A glutamate on a helix of 4-oxalocrotonate tautomerase lies at the heart of this binding site, with aspartates on a nearby loop and small alanines on a neighbouring helix. The binder is a nanobody, and its variants are ranked here one design at a time. All structures are computer models, and their effects on binding are predicted rather than measured.

Target sequence: MPLVTITLPDHRPILWRKKVADIVNAAVIETLDFPDDDRYQIIQALPVEQMELQKRHCDAVILQLTMRAGRSAEAKQAFYRRVVDDLAHQADIKPANVMIVITENSDADWSFSHGEAQFLTTQLAC

Starting nanobody: QVQLQESGGGLVQPGGSLRLSCAASGFTISLYRMNWVRQAPGEGREWVSSIRGYSGKTYYADSVKGRFTIARDNVKNTLYLLMDSLKSDDTAVYYCARGFITGGDLNDPNLSWGQGTQVTVSS

Numbering runs sequentially along each chain and follows no antibody scheme. Residues belong to the binder unless marked as the target's. At the start, the binding loops CDR1 and CDR2 meet around that glutamate, target Glu30, while CDR3 reaches target Asp36. Each design is built on and compared with the template, the best version so far, which stays in place until another outranks it.

Are Leu31→Asp, Arg33→Lys and Ser55→Arg likely to strengthen binding?

Result: No, they are predicted to weaken it greatly. In the template's CDR1, Leu31 rests against target Ala78 and Arg82, and Arg33 forms salt bridges with target Glu30 and Asp36. In CDR2, Ser55 touches target Asp33. The variant cannot be placed reliably, but lost nonpolar contact and lysine's shorter reach may contribute.

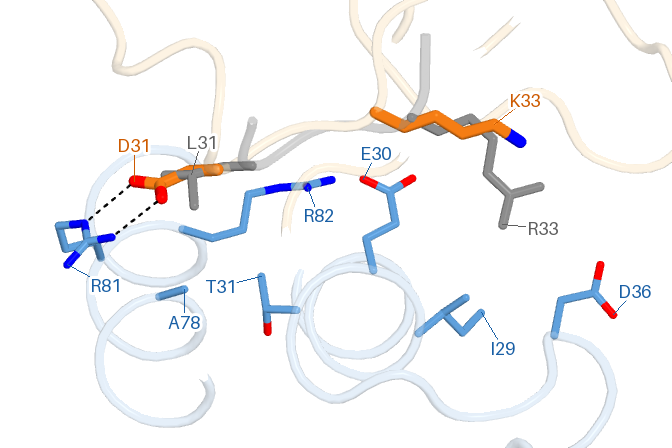
Leu31→Asp and Arg33→Lys near target Glu30, Asp36 and Arg82, with old side chains gray, new ones orange and target residues blue. The close-ups each come from a single predicted structure, whose polar contacts are dashed; the description keeps to bonds found in a majority of the models.

Is Leu31→Asp with Tyr32→Phe harmful or helpful to the complex?

Result: Very harmful, by prediction. Tyr32 in CDR1 lies against target Arg82 and Asp86 and hydrogen-bonds to the latter. Phenylalanine keeps the ring but lacks the hydroxyl, while aspartate puts a charge where leucine met the helix. No dependable model shows which swap costs more.

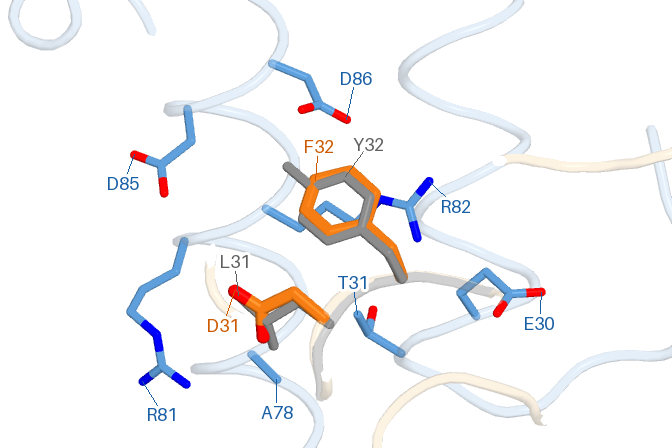
Leu31→Asp and Tyr32→Phe, overlaid on the template's pose, near target Ala78, Arg82 and Asp86.

Is the design with Lys57→His and Arg98→Ser a better binder than the template?

Result: No, it is expected to be far poorer. Lys57 in CDR2 forms a salt bridge with target Asp33, and Arg98 in CDR3 only grazes target Gln90. The new arrangement is uncertain, but both swaps remove positive charge, which plausibly matters against an acidic site.

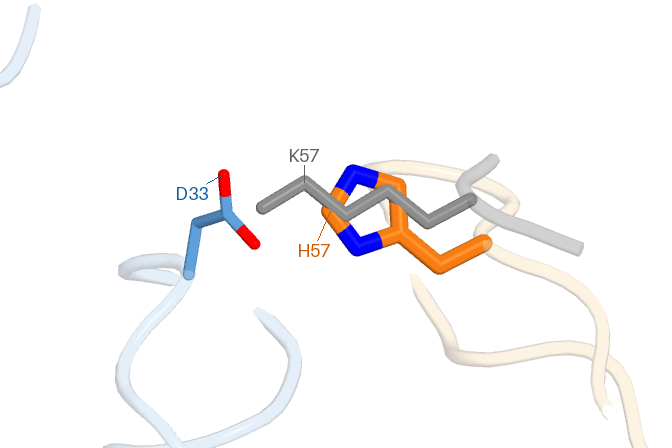
Lys57→His beside target Asp33.

Is the design with Tyr32→Phe and Asn107→Asp worth pursuing?

Result: No, its computed binding is much worse, and its position is unresolved. Phenylalanine cannot keep tyrosine's hydrogen bond to target Asp86. Asn107 in CDR3 has no lasting contact, so suspicion falls on the missing hydroxyl, although added negative charge could also hurt from a distance.

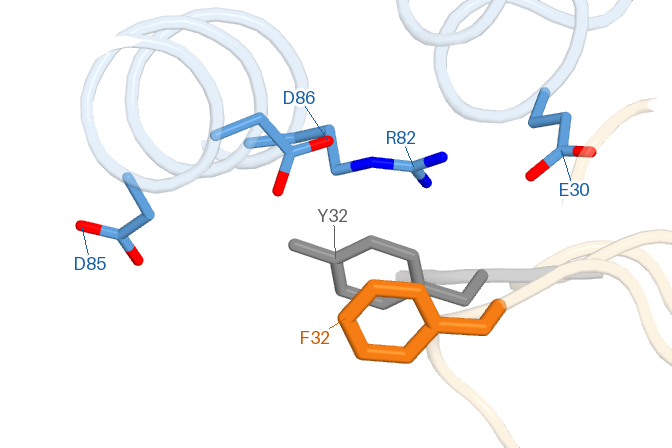
Tyr32→Phe near target Arg82 and Asp86.

Would Leu31→Asp, Tyr32→Gln and Arg33→His mature affinity?

Result: No, predicted affinity erodes sharply. This stretch of CDR1 spans the site, from target Arg82 and Asp86 to target Glu30 and Asp36. The design gives up a nonpolar side chain, the tyrosine ring and a dependable positive charge together, and no trustworthy complex emerges.

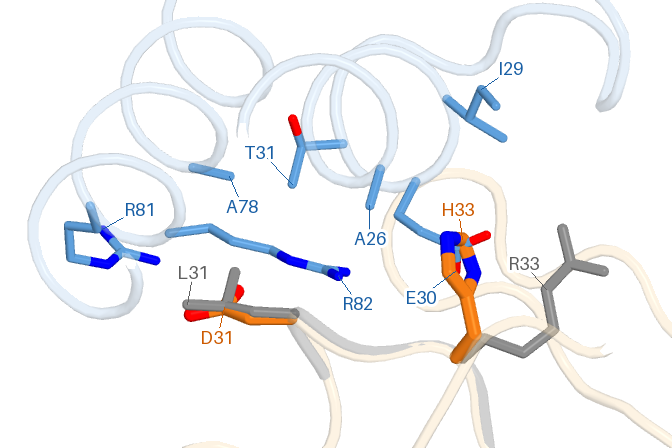
Arg33→His and Leu31→Asp, overlaid on the template's pose, near target Glu30, Ala78 and Arg82.

Are Arg52→Ile, Gly53→Arg and Ser55→Thr likely to strengthen binding?

Result: No, they are expected to weaken it severely. In CDR2, Arg52 pairs with target Asp33 and Asp36 and hydrogen-bonds to the backbone of target Ile29 and Phe34. Isoleucine's side chain can do neither. The backbone of Gly53 bonds to target Glu30, perhaps leaving little room for arginine, though the variant's geometry is too uncertain to tell.

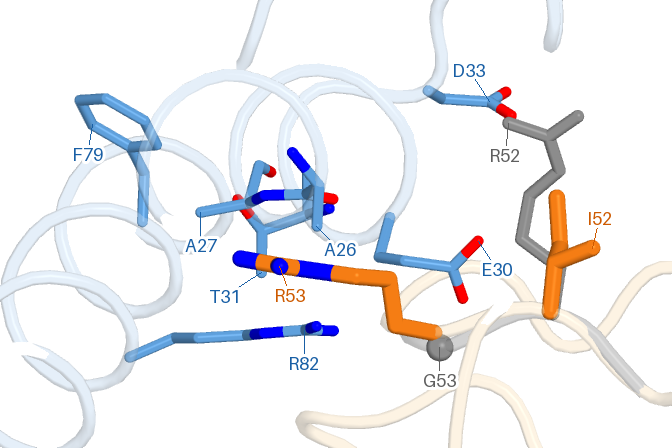
Gly53→Arg and Arg52→Ile, overlaid on the template's pose, near target Glu30, Thr31 and Asp33.

Are Tyr32→Glu, Arg33→His and Tyr54→Met harmful or helpful?

Result: Together they are computed to be very harmful, with no settled placement. Glutamate may repel target Asp86, and mostly neutral histidine is unlikely to keep arginine's salt bridges. Tyr54 in CDR2 covers target Thr31, Glu74, Ala75 and Ala78, but the effect of replacing it cannot be separated out.

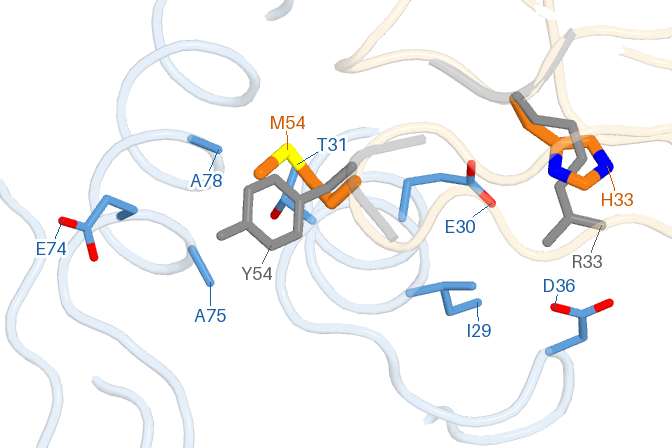
Tyr54→Met and Arg33→His, overlaid on the template's pose, near target Glu30, Thr31, Asp36 and Ala78.

Does Leu31→Asp with Lys57→Arg make a better binder than the template?

Result: No, a far poorer one is predicted. Arginine preserves the positive charge facing target Asp33, so losing leucine's fit against target Ala78 and Arg82 seems the likelier cause. Without a reliable structure, that remains an inference.

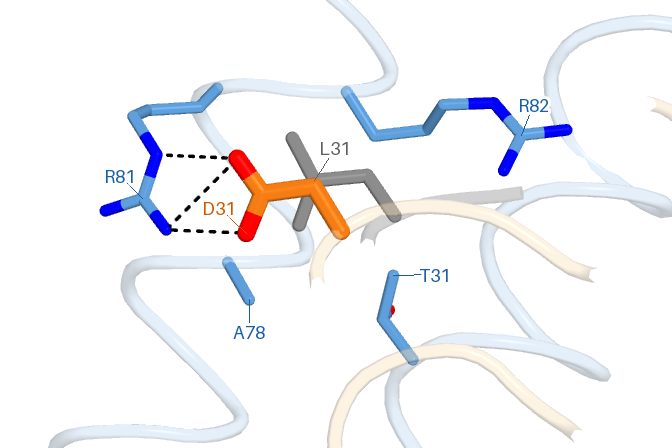
Leu31→Asp near target Thr31, Ala78, Arg81 and Arg82.

Is the design with Arg33→His, Gly53→Arg and Tyr54→His worth pursuing?

Result: No, it is expected to bind much worse. Arg33 and Gly53 both hold target Glu30 in the template, so these swaps may disturb that grip from both loops while shrinking the ring beside target Ala78. Where the variant sits is unclear.

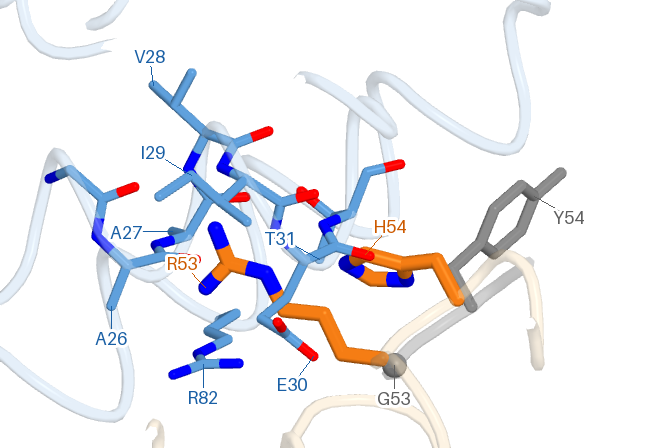
Tyr54→His and Gly53→Arg, overlaid on the template's pose, near target Ala26, Glu30 and Thr31.

Would Arg52→Lys with Phe100→Ile mature affinity?

Result: Yes, predicted affinity improves, and this design becomes the template. Lys52 keeps the salt bridge to target Asp33 and the bond to the backbone of target Phe34. It gives up target Asp36 and now leans on target Ile29 instead of hydrogen-bonding to it. In CDR3, Phe100 lay against charged target Asp36, whereas Ile100 settles against target Ala26, Ile29 and Glu30. That more nonpolar patch plausibly suits a hydrocarbon side chain, though neither swap can take the credit alone.

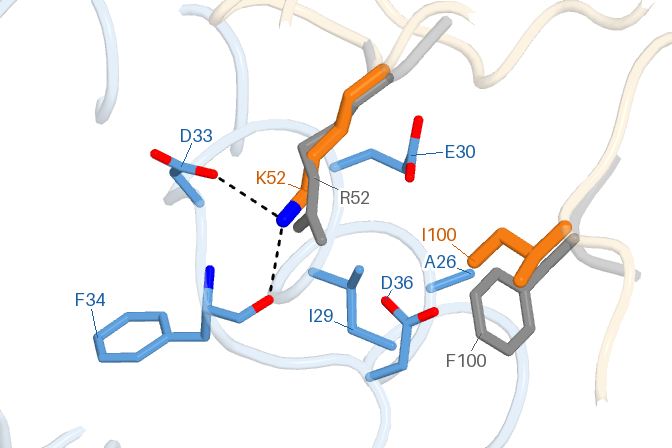
Arg52→Lys and Phe100→Ile near target Ala26, Ile29, Asp33 and Asp36.

Are Leu31→Trp and Gly53→Tyr likely to strengthen binding?

Result: No, modelled binding weakens greatly. Both put large rings where the binder's backbone comes close enough to hydrogen-bond, to target Arg82 and Glu30 respectively. Crowding is a reasonable guess, with no firm structure to confirm it.

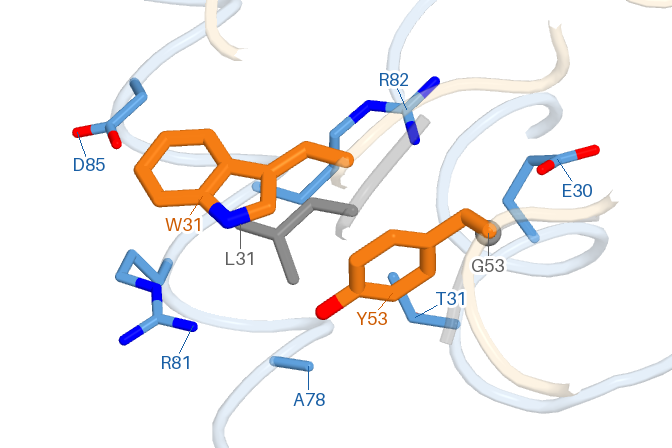
Leu31→Trp and Gly53→Tyr near target Glu30, Ala78 and Arg82.

Are Tyr54→Met, Thr102→Ile and Leu111→Val harmful or helpful?

Result: Helpful, by prediction, and all three pass into the template. Met54 keeps tyrosine's contact with target Thr31 and Ala78, leaves target Glu74 and Ala75, and gains a backbone-to-backbone hydrogen bond with target Glu30. Meanwhile, Lys52 no longer rests on that glutamate. A flexible side chain may let CDR2 sit more snugly. Positions 102 and 111 in CDR3 make no persistent contact before or after, but could contribute indirectly.

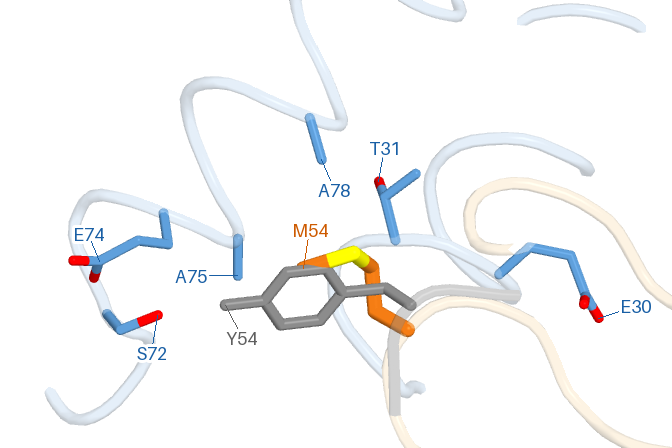
Tyr54→Met near target Glu30, Thr31, Glu74 and Ala78.

Is the design with Arg33→Phe, Lys52→Arg and Ile100→Leu a better binder than the template?

Result: No, it is computed to be far poorer, with no clear binding arrangement. Phenylalanine cannot form salt bridges with target Glu30 and Asp36, and leucine reshapes the contact with target Ala26 and Ile29. Since the starting design accommodates Arg52, losing Arg33 is the leading suspect.

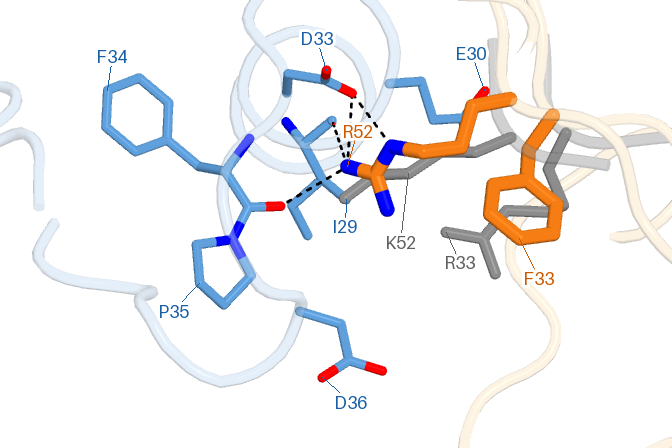
Lys52→Arg and Arg33→Phe near target Glu30, Asp33 and Asp36.

Is the design with Leu31→Val and Met54→Asn worth pursuing?

Result: No, it is predicted to bind much worse. Val31 keeps the backbone hydrogen bond to target Arg82 but loses leucine's packing against target Thr31, Ala78 and Arg82. Asn54 touches target Thr31 and bonds to its backbone, yet loses target Ala78 and the backbone bond to target Glu30. The new polar contact apparently cannot make up for what these shorter side chains give up.

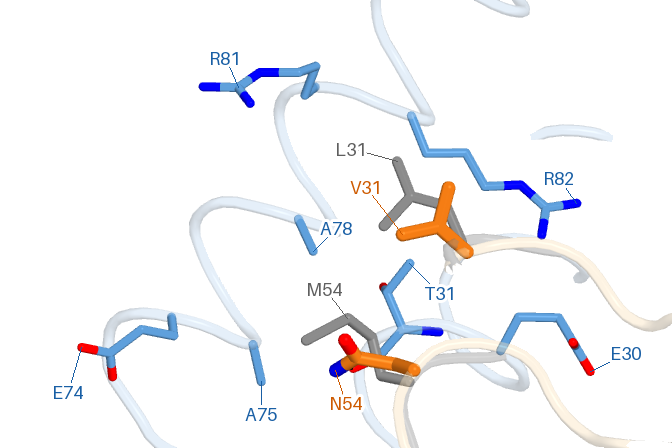
Met54→Asn and Leu31→Val near target Thr31, Ala78 and Arg82.

Would Gly53→Tyr, Ser55→Asn and Lys57→Tyr mature affinity?

Result: No, expected affinity falls steeply. Lys57 has no regular partner in this template, so the likelier trouble is extra bulk at Gly53 and Ser55, next to target Glu30 and Asp33. The modelled complex is too doubtful to settle the matter.

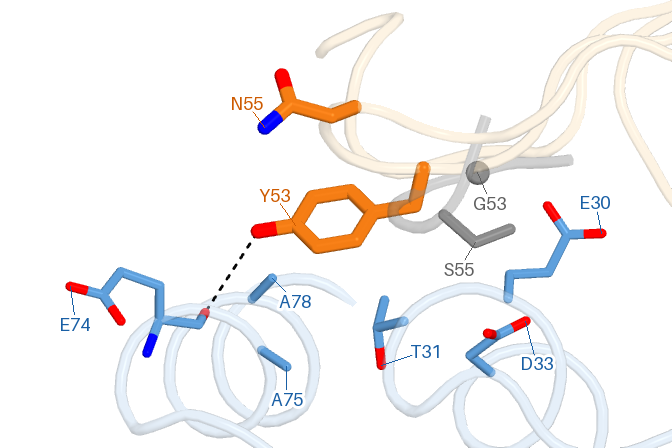
Gly53→Tyr and Ser55→Asn near target Glu30, Thr31 and Asp33.

Are Tyr32→Asp and Ser55→Arg likely to strengthen binding?

Result: No, they are predicted to weaken it greatly, leaving no convincing fit. Aspartate removes the ring lying on target Arg82 and brings a like charge toward target Asp86. Arginine could in principle pair with target Asp33, but may be too large for serine's place.

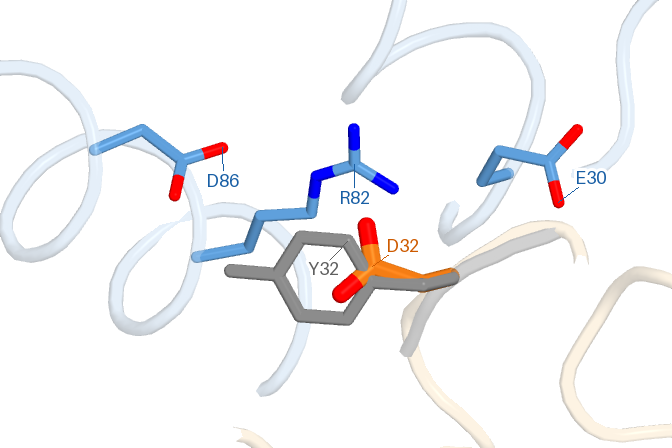
Tyr32→Asp, overlaid on the template's pose, near target Glu30, Arg82 and Asp86.

The best design of the series carries Arg52→Lys, Tyr54→Met, Phe100→Ile, Thr102→Ile and Leu111→Val. Its predicted binding is far better than the start's, and its interface is modelled with moderate confidence.

Final nanobody: QVQLQESGGGLVQPGGSLRLSCAASGFTISLYRMNWVRQAPGEGREWVSSIKGMSGKTYYADSVKGRFTIARDNVKNTLYLLMDSLKSDDTAVYYCARGIIIGGDLNDPNVSWGQGTQVTVSS

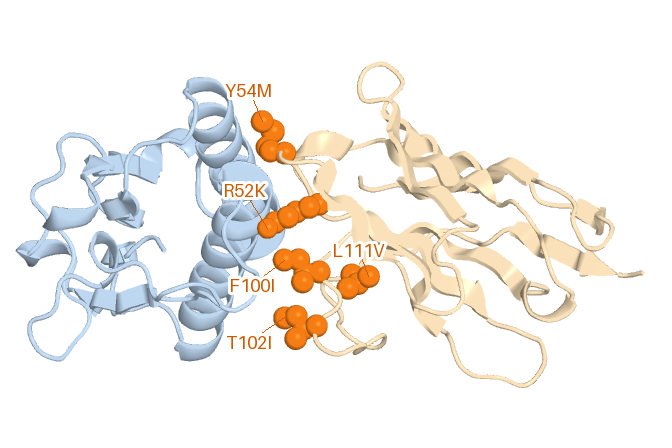
The whole final complex, with the target pale blue, the binder pale orange and side chains that differ from the start as orange spheres.

Against this target, the predictions favor positive charge on the acidic patch, with Arg33 facing target Glu30 and Asp36 and Lys52 facing target Asp33. Around it they favor nonpolar side chains with enough reach: Leu31 and Met54 over target Thr31 and Ala78, and Ile100 against target Ala26 and Ile29. Tyr32 supplies a ring for target Arg82 and a hydroxyl for target Asp86, while small Gly53 and Ser55 sit close to target Glu30 and Asp33.

The predictions disfavor designs that put acids at binder positions 31 or 32, shorten or greatly enlarge Leu31, drop the hydroxyl of Tyr32, replace Arg33, or add bulk at positions 53 and 55. Because every swap comes with others, each of these preferences is an inference from combinations.